Replacements in an antibody Fv against a DUF427 domain-containing protein

The target is a DUF427 domain-containing protein: MAKAVWKGATLAESDRYEVVEGNVYFPPEALNQAYFQPSDTHTVCGWKGTASYYPIVVNGEVNRDAAWYYPDPKPAAANIKGYVAFWRGVQVTR

The starting Fv, with VH and VL each numbered sequentially: VH: QITLKESGPTLVKPTQTLTLTCTVSGFSLTTNSINWIRQPPGKALEWLGVIYVFGEKRYNAAFMSRLTITKDNSKNQVVLTMNNMDPVDTATYYCARSLDVGPYAFLGYWGQGTLVTVSS VL: DIQMTQSPSSLSASVGDRVTITCKASQDISYAIAWYQQKPGKAPKLLIYDNTVRNTGVPDRFSGSGYGTDFTFTISSLQPEDIATYFCQQVAGSPLTFGQGTKLEIK

Co-folded model of the target and the binder:
């Protein structure tokens, strides 16, 4: 069971997840959608593709682009297509 | 404990090929990518390239005509090969790994570095 | 390539002083900056990543700030052990690029 928590809110929880380069990637259906907002931020990884981001909002507090995902990954990262990983103080346990 | 260590020759003659080996411990090359960076004496760090988990490479365009990075996951080794060395390539060469704290390559783990001198 | 222009190139300060170092990126890198400390003969040590986050074991006198193209690294109260060269680095684009460094000395 993997779980992502920020400021007491469970952002994602799943028995099904991937671990890539030390980061836990949650399936998109495991997200508590109310905590996620859209972002225009994109970054390029050489082998995973272009990352997109979600800000996390809990009780009006914003954690800027604290989640990332690859909506259209390169073939070597196909197993994490649409999966979401967390950073910037989000607690992840598995 | 995560460690990286560069090894190879410390003196190379102009036109020769440099081969350096980065030996890693405390993590797997099947789960983490390895970067190569160099630093000419008294100058800025220069990123040379990266070899990713599944063997794809990315090179700095300034060096890509002379540069090859390979790895052997079972030996925990990453190898840098740089052809046609010139005295301006005199530098300390580092291998480095990113932190596991996000999508960016924040280089939190470095080898001690090895000085390579290129002279006649 | 994204260029990182760091200033000053060198700086002399007294123990207890507030020290600031700046980096300018040639294009918008959002928050994708890191700061390193390098002592003579040693590898760089990552101090600050993602603009403002201190790496494990880094004292709270070290901080980063900025957004977009203009970034500042601050030592709030300089200590004798802070003598080093400091570098910024962008991680927004390939190739990864570094500032030319700031050599910090104690008066």
């Amino acid at each position: 069971m993997a779980k992502a928590v920020w400021k007491g809110a469970t952002l994602a929880e799943s028995d099904r997840y991937e671990v890539v380069e030390g980061n836990v990637y949650f399936p998109p259906e495991a997200l508590n959608q109310a905590y996620f907002q859209p972002s225009d931020t994109h970054t390029v990884c050489g082998w995973k593709g272009t990352a997109s981001y979600y800000p996390i909002v809990v009780n009006g507090e914003v954690n800027r682009d604290a989640a990332w995902y690859y909506p259209d990954p390169k073939p070597a990262a196909a197993n994490i297509k649409g999966y979401v990983a967390f950073w910037r103080g989000v607690q992840v346990t598995r | 404990q995560i460690t990286l260590k560069e090894s190879g020759p410390t003196l190379v003659k102009p036109t020769q090929t440099l081969t350096l080996t980065c030996t890693v411990s405390g993590f797997s090359l099947t789960t983490n990518s390895i970067n190569w960076i160099r630093q000419p004496p008294g100058k800025a760090l220069e990123w040379l390239g990266v070899i990713y988990v599944f063997g794809e490479k990315r090179y700095n365009a300034a060096f890509m005509s002379r540069l090859t990075i390979t790895k052997d996951n079972s030996k925990n080794q990453v190898v840098l090969t740089m052809n046609n060395m010139d005295p301006v390539d005199t530098a300390t060469y580092y291998c480095a790994r990113s932190l596991d704290v996000g999508p960016y390559a924040f280089l939190g783990y470095w080898g001690q570095g090895t000085l390579v001198t290129v002279s006649s | 390539d994204i260029q990182m222009t760091q200033s000053p190139s060198s700086l002399s300060a007294s123990v207890g002083d507030r020290v600031t170092i700046t980096c300018k990126a040639s294009q918008d890198i959002s928050y994708a900056i890191a700061w390193y400390q390098q002592k003579p003969g040693k590898a760089p040590k990552l101090l600050i990543y993602d603009n403002t986050v201190r790496n494990t074991g880094v004292p709270d006198r070290f901080s980063g700030s900025g957004y977009g193209t203009d970034f500042t690294f601050t030592i709030s109260s300089l200590q004798p052990e802070d003598i080093a060269t400091y570098f910024c680095q962008q991680v927004a684009g390939s190739p990864l690029t570094f500032g030319q460094g700031t050599k910090l000395e104690i008066k």

All structures and effects on binding here are computational judgments of a predicted interface, not measurements.

Problem: VH Pro103, in CDR-H3, rests against target Tyr53, Trp68 and Trp87. Would Pro103Val bind any differently from the parent, meaning the best design so far?

Solution: Yes, it is predicted to bind more weakly, and the parent stays. The candidate has no reliable pose, so its contacts are unknown. Proline's ring may fit these aromatics, or shape the loop, better than branched valine.

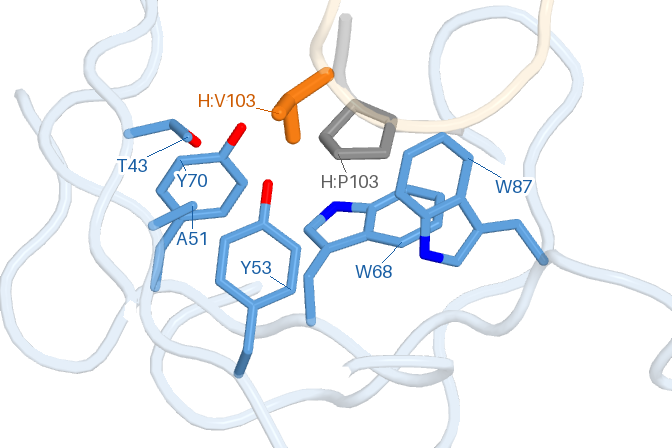
VH Pro103Val, with the old side chain gray, the new one orange and target residues, including Tyr53, Trp68 and Trp87, blue. In every panel, a dashed line is a polar contact in that particular model; the text goes by what most predictions agree on, which may be fewer bonds.

Problem: VH Asn32, in CDR-H1, grazes target Glu21, while VH Pro103 meets the aromatic cluster. Can you tell me whether VH Asn32Gly/Pro103Trp loses or gains affinity?

Solution: It loses predicted affinity and cannot be placed with confidence. Tryptophan may be too bulky and glycine may loosen its loop, but their effects cannot be separated.

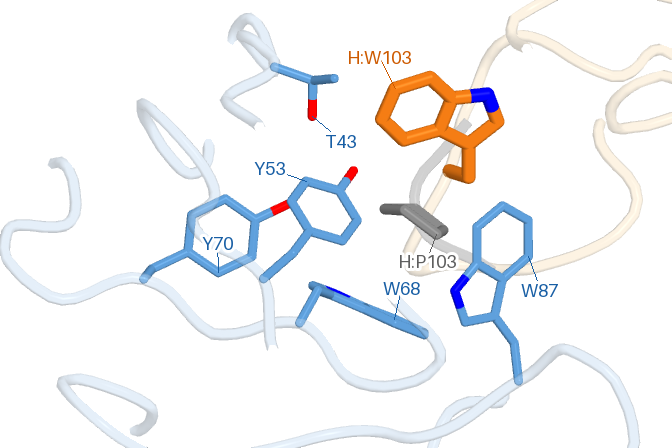
VH Pro103Trp, laid onto the parent's pose, near target Tyr53, Trp68 and Trp87.

Problem: VH Asp100, in CDR-H3, lies against target Gly22. What is the net effect of Asp100Ile on binding?

Solution: A large predicted gain, and this candidate becomes the parent. Isoleucine only brushes target Glu21, but the pose shifts. VL Ser30 now hydrogen-bonds to target Asp65, and VL Tyr31 and Tyr67 meet target Arg88 and Arg64 respectively, while VH Val53 leaves target Glu21. Removing a negative charge near that glutamate plausibly lets the Fv settle better.

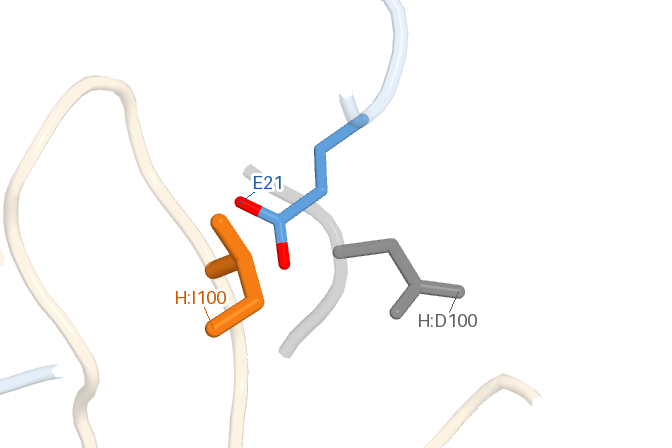
VH Asp100Ile beside target Glu21, with the old binder laid onto the new pose.

Problem: VL Val91, in CDR-L3, just reaches target Cys45, and VH Pro103 still sits among the aromatics. Does VH Pro103Trp/VL Val91Leu tighten or loosen the modelled complex?

Solution: It loosens it greatly, leaving no trustworthy pose. Crowding by tryptophan is again a reasonable suspicion, though the leucine may contribute.

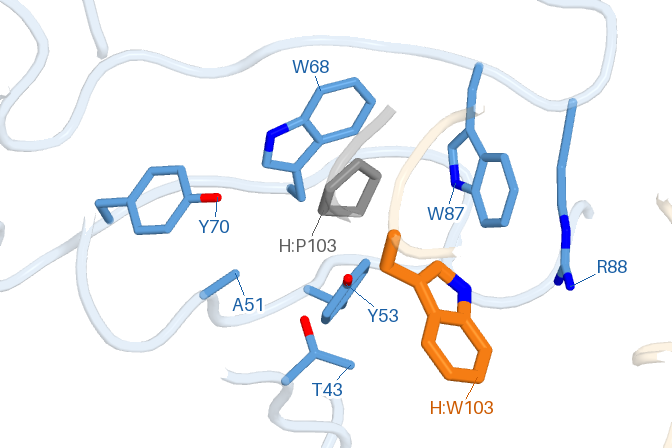
VH Pro103Trp among target Tyr53, Trp68, Tyr70 and Trp87.

Problem: VL Ala92, in CDR-L3, forms a backbone-to-backbone hydrogen bond with target Val44. How does Ala92Leu bind compared with the parent?

Solution: Far more weakly, by prediction. Leucine leans on target Thr43, and VH Tyr52 gains a hydrogen bond to the backbone of target Gly46. However, the Val44 bond disappears, as do those from VL Ser30 and Tyr67 to target Asp65. A larger side chain probably hinders the close approach of the backbones.

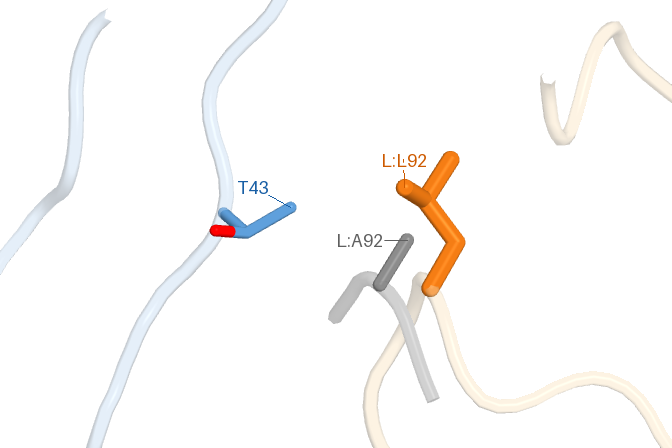
VL Ala92Leu beside target Thr43.

Problem: VL Tyr31, in CDR-L1, lies along target Arg88. How does Tyr31Ala change binding?

Solution: It leaves predicted binding about as it is, and the parent is kept. Alanine scarcely reaches Arg88, VL Ser30 loses its bond to target Asp65, and VH Phe54 comes off target Ala76. Apparently neither the tyrosine ring nor those contacts add much.

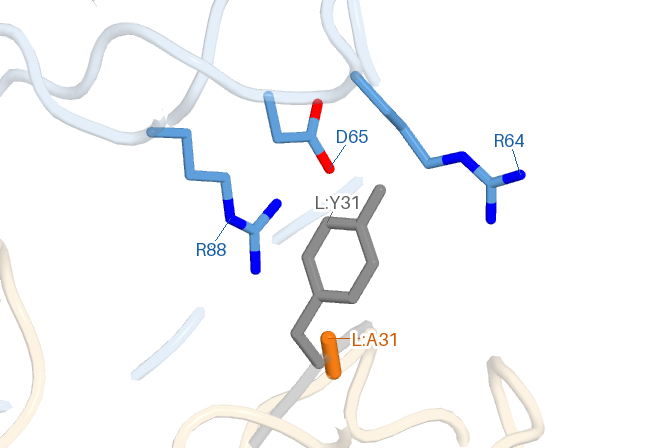
VL Tyr31Ala near target Arg64, Asp65 and Arg88.

Problem: VH Tyr104, in CDR-H3, presses against target Thr43 and Trp87. Would Tyr104Glu bind any differently from the parent?

Solution: Yes, more weakly in the model. Glutamate keeps Trp87 but loses Thr43. Elsewhere, VH Phe54 leaves target Ala76 and VL Tyr67 loses its hydrogen bond to target Asp65. A carboxylate is costly to take out of water and likely suits this largely nonpolar spot poorly.

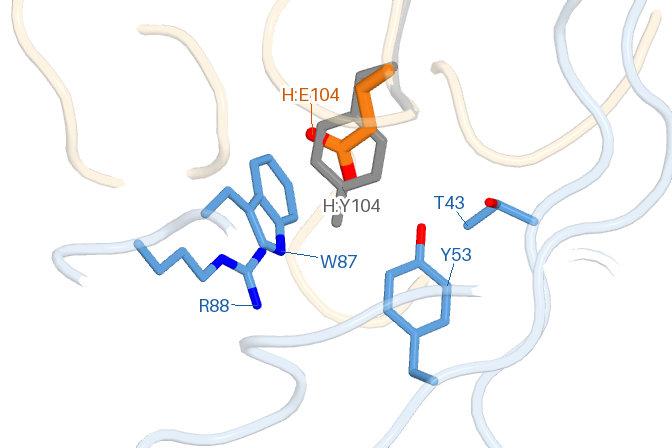
VH Tyr104Glu near target Thr43, Tyr53, Trp87 and Arg88.

Problem: In CDR-H2, VH Tyr52 covers target Gly46 and Trp47, and VH Val53 skims that tryptophan. Would you say Tyr52Leu/Val53Leu loses or gains affinity?

Solution: It loses computed affinity. Both leucines contact Trp47, but the packing on Gly46 is gone. A flat ring may cover glycine's exposed backbone better than leucine does, although neither replacement is tested alone.

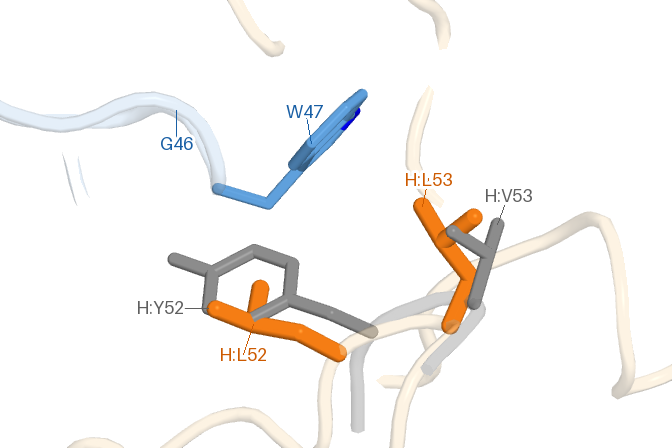
VH Tyr52Leu/Val53Leu beside target Gly46 and Trp47.

Problem: VH Gly102 lightly touches target Asn23, Trp68 and Trp87, next to VH Pro103 in the aromatic cluster. What is the net effect of Gly102Tyr/Pro103His?

Solution: A large loss in predicted binding. Yet the new tyrosine meets both tryptophans and bonds to Asn23 through its backbone, while histidine keeps proline's partners and hydrogen-bonds to target Tyr53. These contacts do not explain the loss. Giving up glycine and proline together may strain the loop.

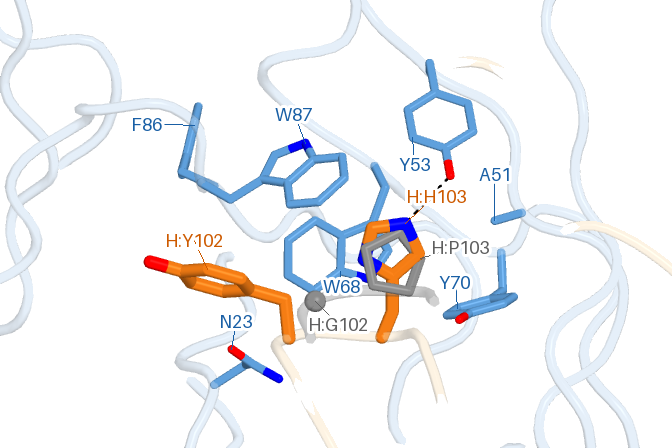
VH Gly102Tyr/Pro103His among target Asn23, Tyr53, Trp68 and Trp87.

Problem: VL Ser94, in CDR-L3, makes glancing contact with target Val44. In the model, does Ser94Arg tighten or loosen the complex?

Solution: It loosens the modelled complex. Arginine merely skims target Val44, Cys45 and Gly46, and VH Phe54 loses target Ala76. The long, charged side chain seems to find no partner to repay its confinement.

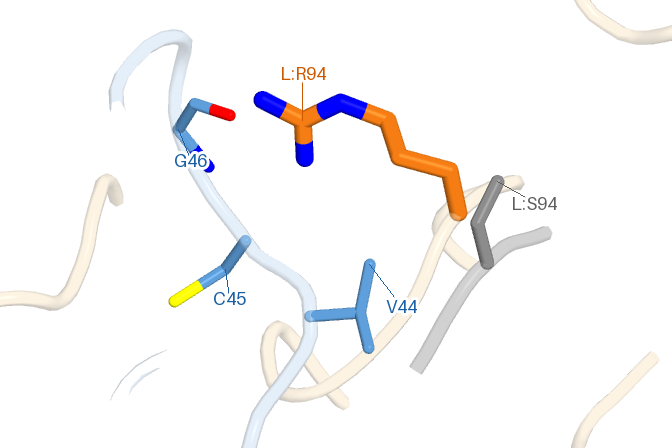
VL Ser94Arg along target Val44, Cys45 and Gly46.

Problem: VL Tyr31 still rests on target Arg88. How does Tyr31Arg bind compared with the parent?

Solution: It is expected to bind more weakly. The new arginine stays against Arg88, bringing like charges together, although VH Tyr104 gains a hydrogen bond to that target residue. Since alanine is tolerated here, repulsion is a likelier cause than loss of the ring.

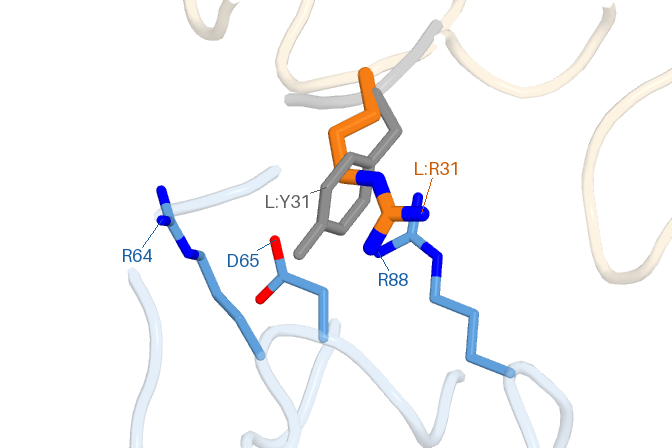
VL Tyr31Arg near target Arg64, Asp65 and Arg88.

Problem: VH Tyr104 spans target Thr43 and Trp87. Briefly, how does Tyr104Leu change binding?

Solution: It boosts predicted binding, and this candidate becomes the parent. Leucine keeps both partners. VH Tyr52 gains a hydrogen bond to the backbone of target Gly46 and VH Arg58 settles against that glycine, while VH Phe54 leaves target Ala76. Taken with the glutamate result, this suggests that a compact nonpolar side chain fits best.

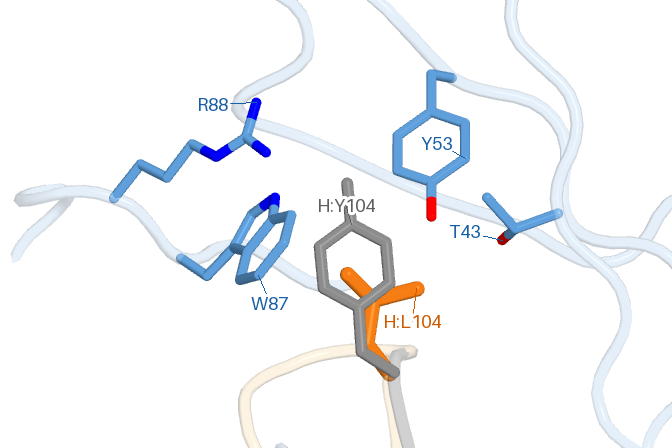
VH Tyr104Leu near target Thr43, Tyr53, Trp87 and Arg88.

Problem: VH Gly102 sits just within reach of target Asn23, Trp68 and Trp87. Would Gly102Ile bind any differently from the new parent?

Solution: Yes, it is predicted to bind far more weakly, with no dependable pose. The loop may need glycine's backbone freedom, or may simply lack room for a large side chain.

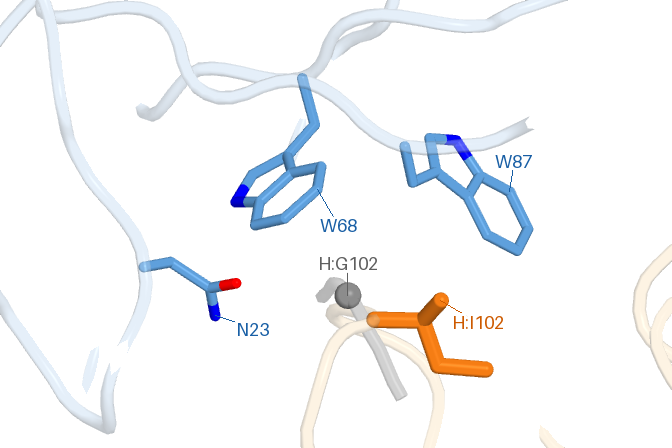
VH Gly102Ile near target Asn23, Trp68 and Trp87.

Problem: VL Ala92 pairs its backbone with that of target Val44. Can you tell me whether Ala92Gln loses or gains affinity?

Solution: It loses a great deal of predicted affinity. Glutamine keeps the pairing, contacts target Thr43 and hydrogen-bonds to the backbone of target His42, so the contacts offer no explanation. Because leucine also fares badly, size is the likely difficulty.

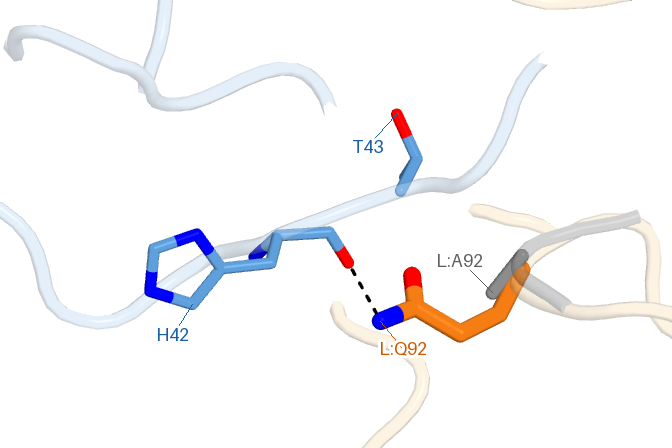
VL Ala92Gln beside target His42 and Thr43.

Problem: VH Phe54, in CDR-H2, leans on target Trp47, and VL Ala92 holds the backbone of target Val44. What is the net effect of VH Phe54Asn/VL Ala92Gln?

Solution: A net loss in computed binding. Asparagine only grazes target Trp47 and Ala76, while glutamine makes the same contacts as before. The loss is milder than with Ala92Gln alone, hinting that the phenylalanine ring is dispensable, at least in this setting.

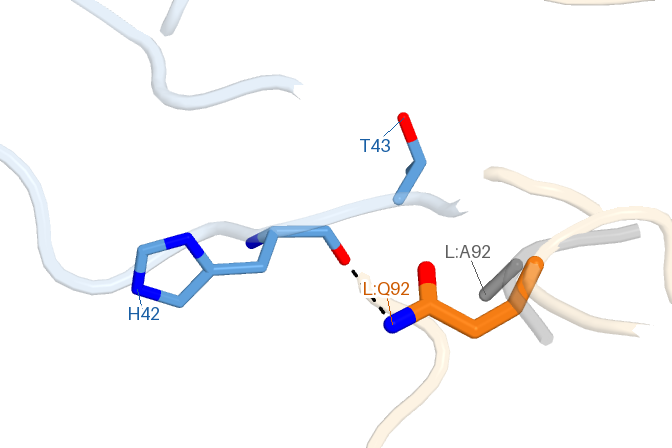
VL Ala92Gln in the paired candidate, beside target His42 and Thr43.

Problem: VH Pro103 remains nestled against target Tyr53, Trp68 and Trp87. Does Pro103Leu tighten or loosen the modelled complex?

Solution: The prediction is a much looser complex. Leucine reaches target Ala51 and keeps Tyr53 and Trp68, but loses Trp87. VH Val101 also leaves Trp87, VH Leu104 leaves target Thr43, and VH Tyr52 loses its bond to target Gly46. Proline thus appears to position its neighbours as well as to fill its own site.

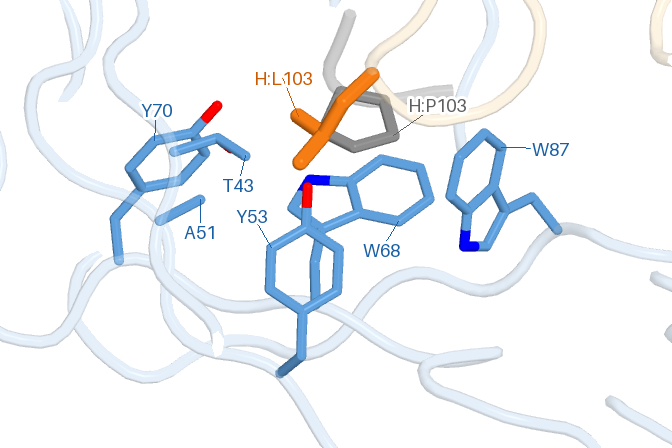
VH Pro103Leu among target Ala51, Tyr53, Trp68 and Trp87.

Problem: VH Arg58, in CDR-H2, touches target Gly46 and hydrogen-bonds to its backbone, close to the like charge of target Lys74. VL Tyr31 lies against target Arg64 and Arg88. How does VH Arg58Gln/VL Tyr31Glu bind compared with the parent?

Solution: More tightly, by prediction, and both replacements are carried forward. Glutamate forms salt bridges with Arg64 and Arg88, while glutamine only brushes Gly46. Charge pairing fits the alanine and arginine results at VL 31, but relief of repulsion near Lys74 may also help, so neither replacement earns sole credit.

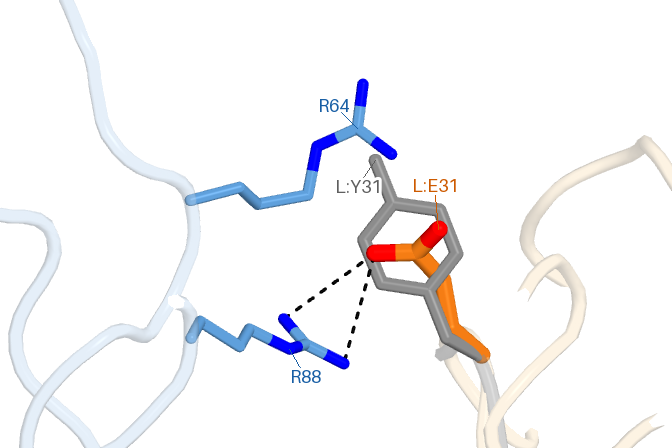
VL Tyr31Glu with target Arg64 and Arg88.

Problem: VH Phe54 now hardly touches target Trp47, and VH Gln58 has similarly faint contact with target Gly46. In short, how does Phe54His/Gln58Asn change binding?

Solution: It leaves predicted binding essentially as it is, so the parent stays. Histidine finds no lasting contact, and asparagine rests on Gly46. Both positions may be peripheral, or small effects may cancel.

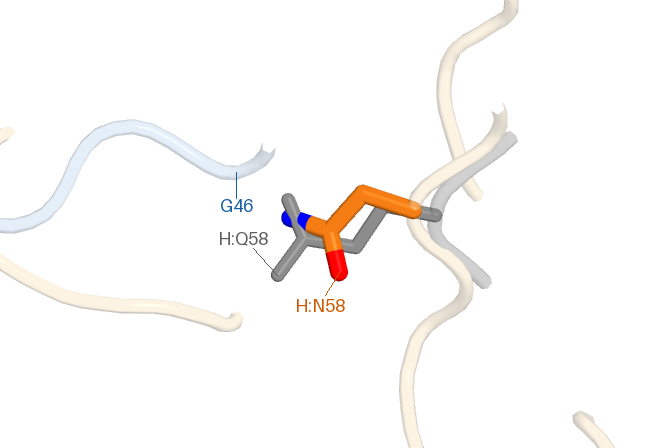
VH Gln58Asn beside target Gly46.

The best design overall carries VH Arg58Gln/Asp100Ile/Tyr104Leu and VL Tyr31Glu. Its interface is modelled with confidence, and it is predicted to bind far better than the start.

Its sequence is: VH: QITLKESGPTLVKPTQTLTLTCTVSGFSLTTNSINWIRQPPGKALEWLGVIYVFGEKQYNAAFMSRLTITKDNSKNQVVLTMNNMDPVDTATYYCARSLIVGPLAFLGYWGQGTLVTVSS VL: DIQMTQSPSSLSASVGDRVTITCKASQDISEAIAWYQQKPGKAPKLLIYDNTVRNTGVPDRFSGSGYGTDFTFTISSLQPEDIATYFCQQVAGSPLTFGQGTKLEIK

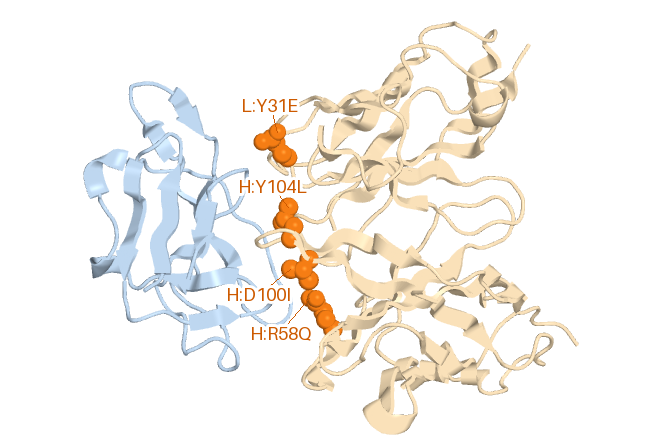
The whole final complex, with the target pale blue, the binder pale orange and side chains that differ from the start as orange spheres.

What, then, does this target want? The predictions favor a compact, nonpolar CDR-H3. VH Ile100 lies against target Glu21, VH Val101 against target Trp87, and VH Leu104 against target Thr43 and Trp87. Between them, VH Gly102 bonds through its backbone to target Asn23, and VH Pro103 fits among target Tyr53, Trp68 and Trp87.

Around that core, they favor acids facing the target's arginines: VL Glu31 pairs with Arg64 and Arg88, and VL Asp50 with Arg88, while framework VL Tyr67 rests on Arg64. Small VL Ala92 pairs with the backbone of target Val44, and aromatic VH Tyr52 covers target Gly46 and Trp47 and hydrogen-bonds to the glycine's backbone.

The predictions argue against replacing VH Gly102 or Pro103, enlarging VL Ala92, putting acids at VH 100 or 104, and putting arginine at VL 31 or 94. On this surface they favor close fit and matched charge over larger side chains that merely add contacts.